Minibinder designs against bacterial guanylate kinase

The target is a bacterial guanylate kinase.

Target sequence: MVIVVSGPGGVGKGTIAESLIDSMDKLWLSKSWTTRSIRGGEDPESYNFVSREEFEESIENGKFLEWTEFHGNLYGTPLPEAPDGYHILLEIDVQGAKAIVEQSIPALLVFVDAPSVDDQARRLRGRGDPEIEVERRIREGEREREIANELGAYFIINDDLERSTQEIRSLIESKST

Starting binder sequence: QRLSEASPTRRAEAALELRGLREQHRRYVERYRAARDRGRDAEAEREELRRASAEYHAAYFRFLDEGLIDPRDPL

Computed backbone of the complex, before any changes:
Amino acid sequence: MVIVVSGPGGVGKGTIAESLIDSMDKLWLSKSWTTRSIRGGEDPESYNFVSREEFEESIENGKFLEWTEFHGNLYGTPLPEAPDGYHILLEIDVQGAKAIVEQSIPALLVFVDAPSVDDQARRLRGRGDPEIEVERRIREGEREREIANELGAYFIINDDLERSTQEIRSLIESKST
Amino acid sequence: QRLSEASPTRRAEAALELRGLREQHRRYVERYRAARDRGRDAEAEREELRRASAEYHAAYFRFLDEGLIDPRDPL
């Protein structure tokens, strides 16, 4: 089964994704590709960092569910190469979730949200994000909630990591008859 | 494991269909690039490519879910 986890900046969707992988058997995380150079201090596992030539060849071979260009660099969500019997976890934004729906790919759509906008802002500030970036991400979050609602995503409030993880696990199990 | 239970005929049919859809997708990539390289507005070609990609991807996930393909198997 394909599971899509999306959500605005600062809600802990990456932490939930890690918690799901740690607590579930046969769950495959699909890692995004980019032609951007890795930055100093960046986790080398955050992307599959590839050359533009390699990315372009993969476009030709249909290897991307969706791809885009941003400031001269390519970004893409690959087709998952998960082993048989694995659930596939896509940690992507709502535009990526929309692309999954538009392609008629069966998926469980999950939208992770903070308990409130104030809580979202607090989490972003705690990461050290500049105030202007915090404000921008709050505005983006409003638009992202509207898109997720239009897509019929299951909304999860990340008020407690363990509770939120268990709620998503239960949802996955109920859809896996 | 469940993959080993699917009939060889069903797996062969799925592989053939998937290869055909991938080749169709490649042709739309070529058309898109040709239009772009001629300096044309390639929005129509990009949309056609998007549709061809969707057709290929829908088949890919269907066959994966049915245990008819192993994506780690090179083509």

All structures and changes in binding described here come from computation, not experiment.

The first design puts lysine in place of the binder's Arg2 and asparagine in place of Arg33, and its predicted affinity is lower. In the starting binder, loop residue Arg2 only grazes the target's Asp84, while Arg33, on helix 1, forms salt bridges with the target's Glu56 and Glu60 and hydrogen-bonds to the Glu56 backbone. The variant cannot be placed reliably. Short, neutral asparagine cannot make those salt bridges, a likely cost, though the two mutations are not separated.

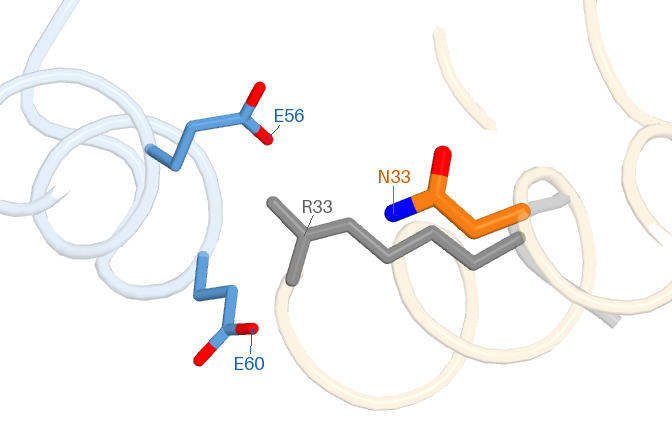
Asparagine in place of Arg33 near target Glu56 and Glu60, overlaid on the earlier pose, with the old side chain gray, the new one orange and target residues blue. The close-ups each come from a single predicted structure, whose polar contacts are dashed; the discussion ignores those that don't recur across predictions.

Aspartate in place of the binder's Leu3 is expected to reduce affinity. This loop leucine lies at the very edge of contact with the target's Asp84, and the variant has no dependable binding position. Repulsion between the two carboxylates is possible, but so faint a contact explains little.

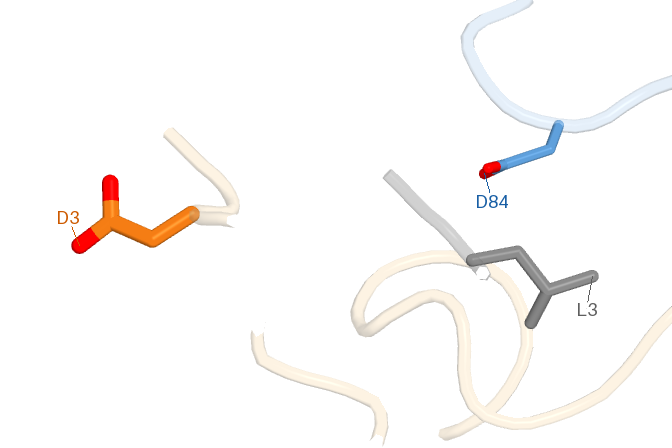
Aspartate in place of Leu3 near target Asp84, overlaid on the earlier pose.

With serine in place of the binder's Asp41 and leucine in place of His57, the modelled interaction gets weaker. Asp41 is in a loop with no lasting target contact. His57, on helix 2, rests against the target's Leu65 and Leu79 and hydrogen-bonds to Gln103 and the backbone of Gly62 and Phe64. The variant's placement is uncertain. Leucine's side chain cannot form hydrogen bonds, which makes it the likelier cause.

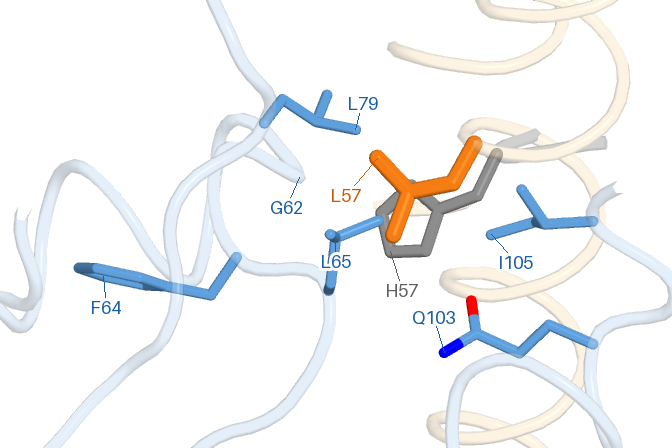
Leucine in place of His57 among target Gly62, Phe64, Leu65, Leu79 and Gln103, overlaid on the earlier pose.

A design with leucine in place of Ala54 and threonine in place of Tyr60, both on helix 2, is a poorer predicted binder. Ala54 sits against the target's Gln103, and Tyr60 lies on the target's Leu79 and hydrogen-bonds to the Pro80 backbone. No clear binding arrangement emerges. Leucine may crowd Gln103, or threonine may be too short to replace the ring.

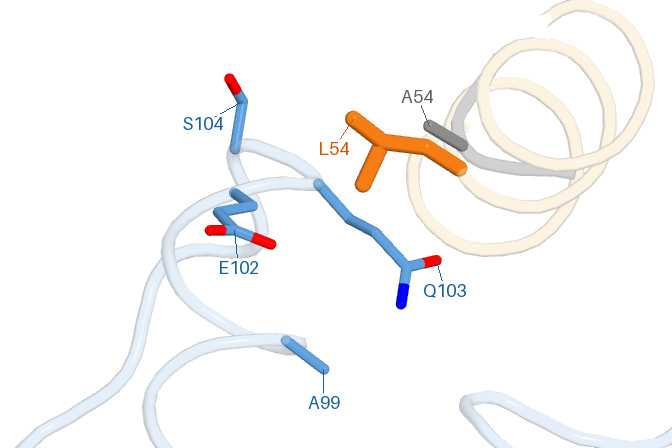
Leucine in place of Ala54 near target Ala99, Glu102, Gln103 and Ser104, overlaid on the earlier pose.

Phenylalanine in place of His25, on helix 1, lowers predicted affinity. The histidine lies against Gly62 in a target loop, and the variant cannot be positioned with confidence. Glycine leaves the backbone exposed, so a larger ring with no polar atoms may suit this spot less well.

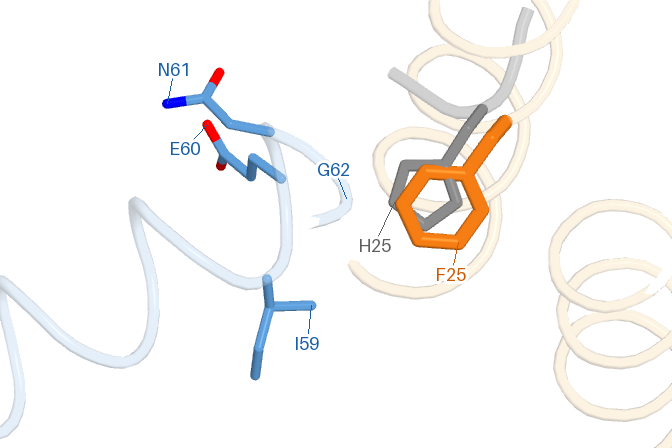
Phenylalanine in place of His25 beside target Ile59, Glu60, Asn61 and Gly62.

Methionine in place of Ala58, on helix 2, is expected to enhance affinity. Alanine hardly reaches the target's Gln103, whereas methionine settles against both Gln103 and Ser104. The binder shifts, and its Tyr56 gains contact with the target's Leu79. The longer nonpolar side chain probably fills space that alanine leaves empty. This becomes the working design.

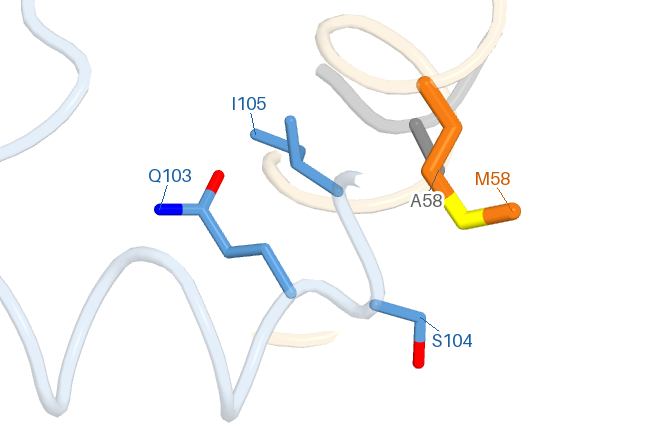
Methionine in place of Ala58 beside target Gln103, Ser104 and Ile105.

With tyrosine in place of the binder's His57, predicted affinity is much lower. In the working design, histidine fits against the target's Leu65 and Leu79 while hydrogen-bonding to Gln103 and the Gly62 backbone. The variant finds no reliable position. Tyrosine is probably too long for this site, with its hydroxyl beyond the partners that histidine reaches.

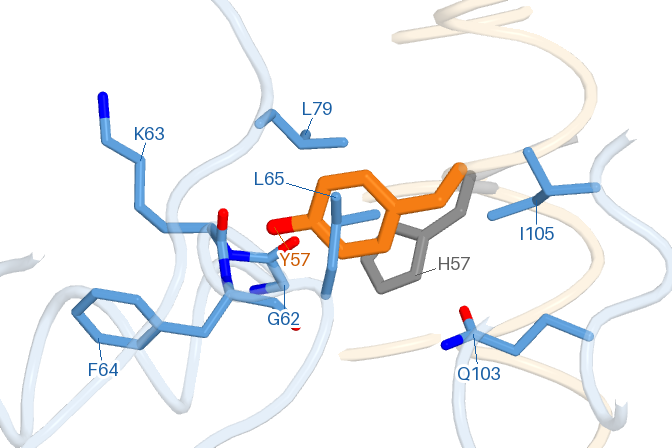
Tyrosine in place of His57 among target Gly62, Leu65, Leu79 and Gln103, overlaid on the earlier pose.

Arginine in place of Tyr60 together with leucine in place of Phe61 makes a far poorer predicted binder. These helix 2 rings cover a hydrophobic part of the target: Tyr60 lies on Leu79 and Pro80, hydrogen-bonding to the latter's backbone, and Phe61 meets Val2, Leu65, Pro80 and Ile105. The variant's placement is unresolved. A charged side chain and a smaller aliphatic one probably cover this surface badly, though their separate costs are unknown.

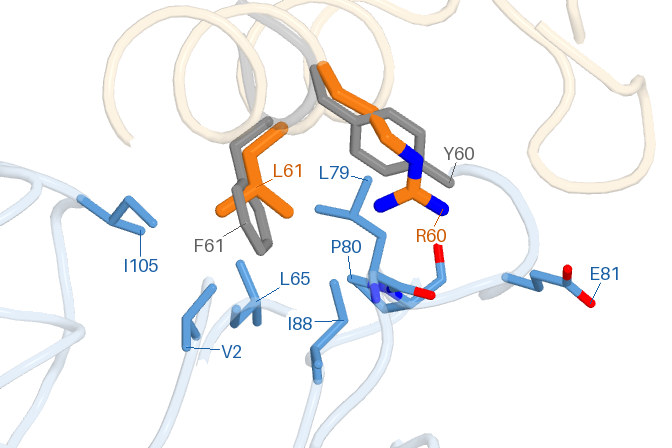
Arginine and leucine in place of Tyr60 and Phe61 near target Val2, Leu65, Leu79, Pro80 and Ile105, overlaid on the earlier pose.

With asparagine in place of the binder's His57, the modelled interaction gets stronger. Asparagine keeps the contacts with the target's Leu65, Leu79 and Gln103, but its backbone hydrogen-bond partner is Leu65 instead of Gly62. A compact amide seems well matched to the edge of this target strand. Helix 1 also adjusts: Arg26 meets the target's Glu60, Val29 reaches Ile59 and Glu30 comes near the like-charged Glu60, while His25 loses a hydrogen bond to the Glu60 backbone and Arg33 no longer lies against that residue. Asn57 joins Met58 in the working design.

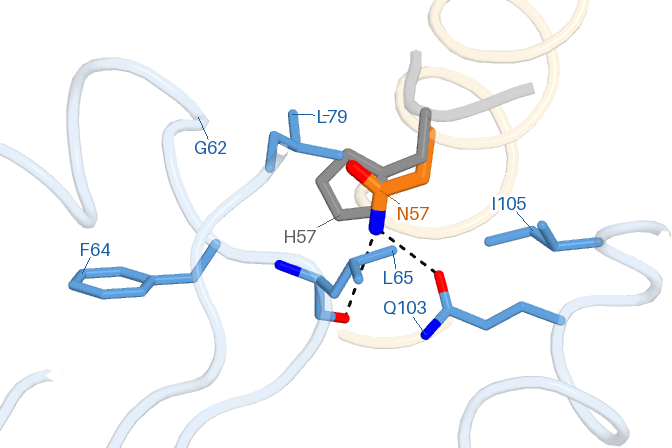
Asparagine in place of His57 among target Gly62, Phe64, Leu65, Leu79 and Gln103.

Valine in place of the binder's Asn57 is expected to reduce affinity sharply. Asparagine hydrogen-bonds to the target's Gln103 and Leu65 backbone, and without it no convincing complex is modelled. Valine is similar in size but nonpolar, suggesting that contact with Leu65 and Leu79 is not enough here. Its branched shape is also less favorable in a helix.

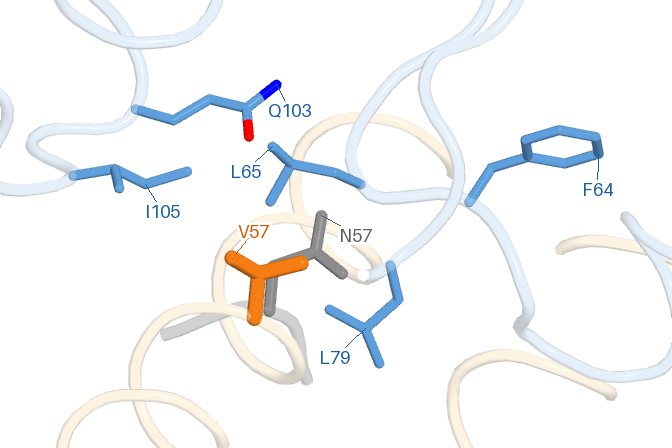
Valine in place of Asn57 among target Phe64, Leu65, Leu79 and Gln103.

Predicted affinity is lower with glutamine in place of the binder's Arg33. The salt bridges to the target's Glu56 and Glu60 and the hydrogen bond to the Glu56 backbone give way to a glancing contact with Glu60. The binder's Arg26 and Glu30 also part from Glu60, and Arg36 switches its salt bridge from Glu56 to Glu69. Together with the earlier asparagine variant, this suggests that the acidic target helix favors a long, positive side chain here.

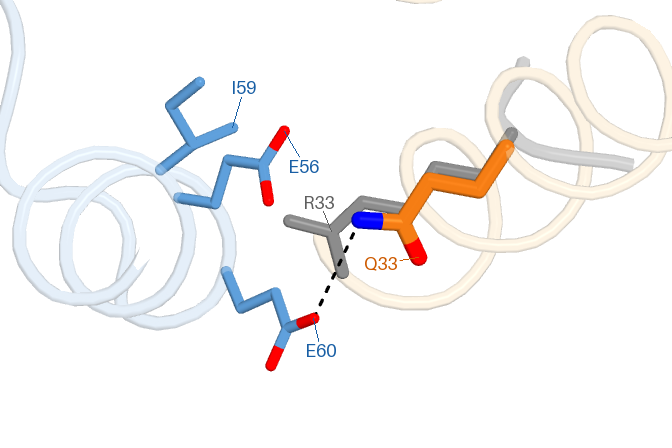
Glutamine in place of Arg33 beside target Glu56, Ile59 and Glu60.

Phenylalanine in place of Val29, on helix 1, with leucine in place of Met58, on helix 2, gives a far better predicted binder. Phenylalanine keeps valine's contacts with the target's Ile59 and Glu60 and extends to Glu56. Leucine rests on the target's Ile105, whereas methionine lay on Gln103. Improved nonpolar packing plausibly outweighs the loss of the binder's Arg33 bonds to Glu56, but neither mutation is tested alone. The working design now carries Phe29, Asn57 and Leu58.

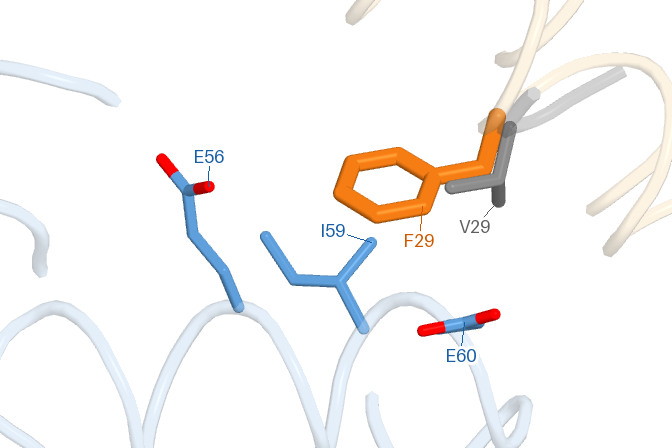
Phenylalanine in place of Val29 beside target Glu56, Ile59 and Glu60.

Lysine in place of Arg36, on helix 1, and aspartate in place of Arg46, on helix 2, weaken the modelled interaction. Arg36 forms a salt bridge with the target's Glu56, despite lying near its Arg52, and Arg46 lies along the target's Trp67 and hydrogen-bonds to its backbone. Neither replacement holds a target contact, and the binder's Phe29 loses Glu56. Arginine's reach and guanidinium group may matter at either site; lysine's charge does not preserve the salt bridge in this variant.

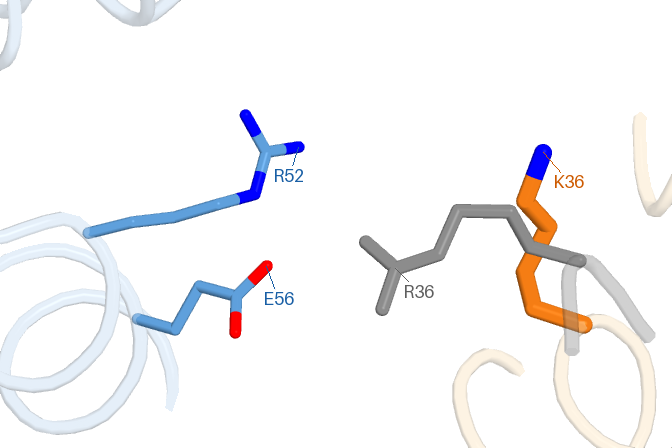
Lysine in place of Arg36 near target Arg52 and Glu56.

Histidine in place of Arg26, on helix 1, is expected to reduce affinity. Like arginine, it rests against the target's Glu60, and it even adds a hydrogen bond there, but the binder's Phe29 loses contact with Glu56. That loss, or less positive charge near the acidic helix, may outweigh the new bond. The contacts do not settle which.

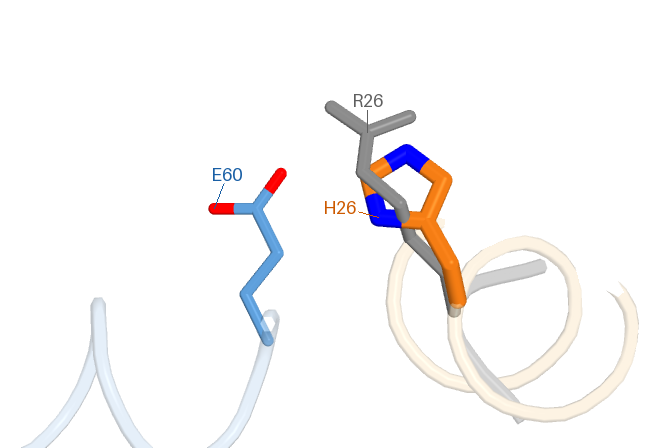
Histidine in place of Arg26 beside target Glu60.

With phenylalanine in place of the binder's Arg26 and alanine in place of Asn57, the modelled interaction gets much weaker. Arg26 lies on the target's Glu60, and Asn57 by now hydrogen-bonds to Gln103 and the backbone of Phe64 and Leu65. The variant has no trustworthy placement. Alanine cannot supply those bonds, consistent with the leucine and valine variants, but losing the arginine may also contribute.

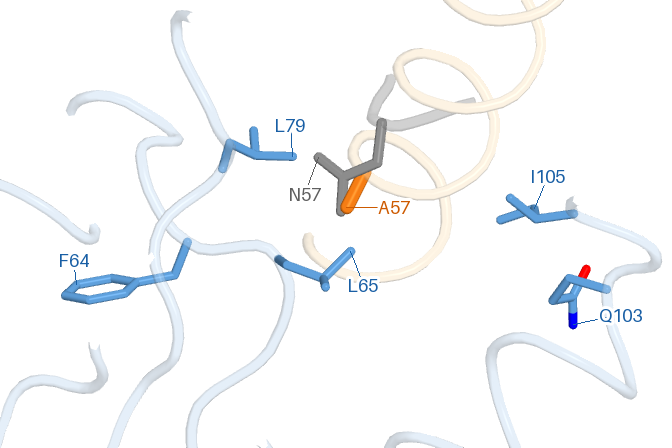
Alanine in place of Asn57 among target Phe64, Leu65, Leu79 and Gln103.

Phenylalanine in place of Tyr56, on helix 2, leaves predicted affinity about the same. Both rings lie against the target's Gly62 and Leu79, so the hydroxyl appears to add little. The working design keeps tyrosine.

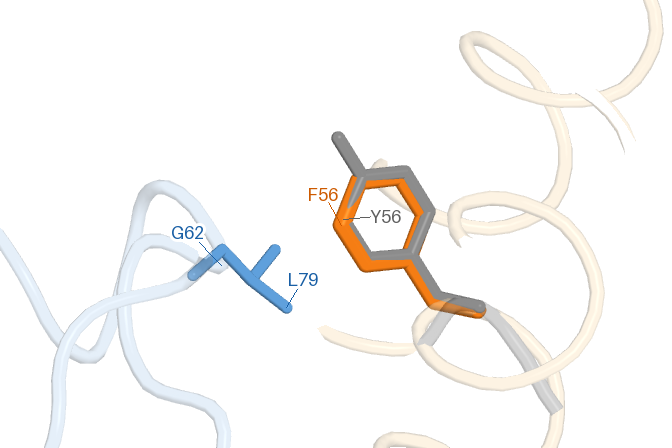
Phenylalanine in place of Tyr56 beside target Gly62 and Leu79.

The best design overall differs from the start by Phe29, Asn57 and Leu58. It is a far better predicted binder, with a confidently modelled interface.

Final binder sequence: QRLSEASPTRRAEAALELRGLREQHRRYFERYRAARDRGRDAEAEREELRRASAEYNLAYFRFLDEGLIDPRDPL

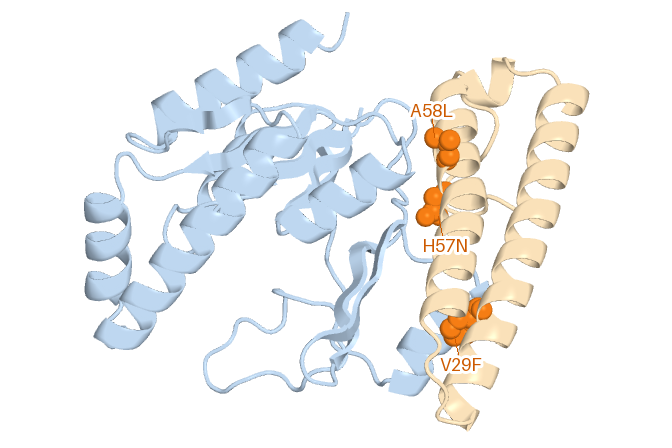
The whole final complex, with the target pale blue, the binder pale orange and side chains that differ from the start as orange spheres.

The predictions favor a binder whose helix 2 covers the target's hydrophobic patch around Val2, Leu65, Leu79, Pro80 and Ile105. That means Tyr60 and Phe61, a sizeable nonpolar side chain at 58, and either tyrosine or phenylalanine at 56. Among these, position 57 calls for a compact polar side chain that can hydrogen-bond to the target backbone and Gln103. Asparagine does best and histidine is tolerated, while tyrosine and nonpolar residues are best avoided.

On helix 1, the predictions favor phenylalanine at 29 (tested only alongside Leu58) against the target's Glu56, Ile59 and Glu60, with arginines at 26, 33 and 36 facing the same acidic helix. They also favor keeping the binder's His25 by the target's Gly62 and Arg46 by its Trp67, although the evidence for Arg36 and Arg46 comes from a single paired change. Shortening or neutralizing these arginines, putting phenylalanine at 25 or placing aspartate at 3 is expected to cost affinity.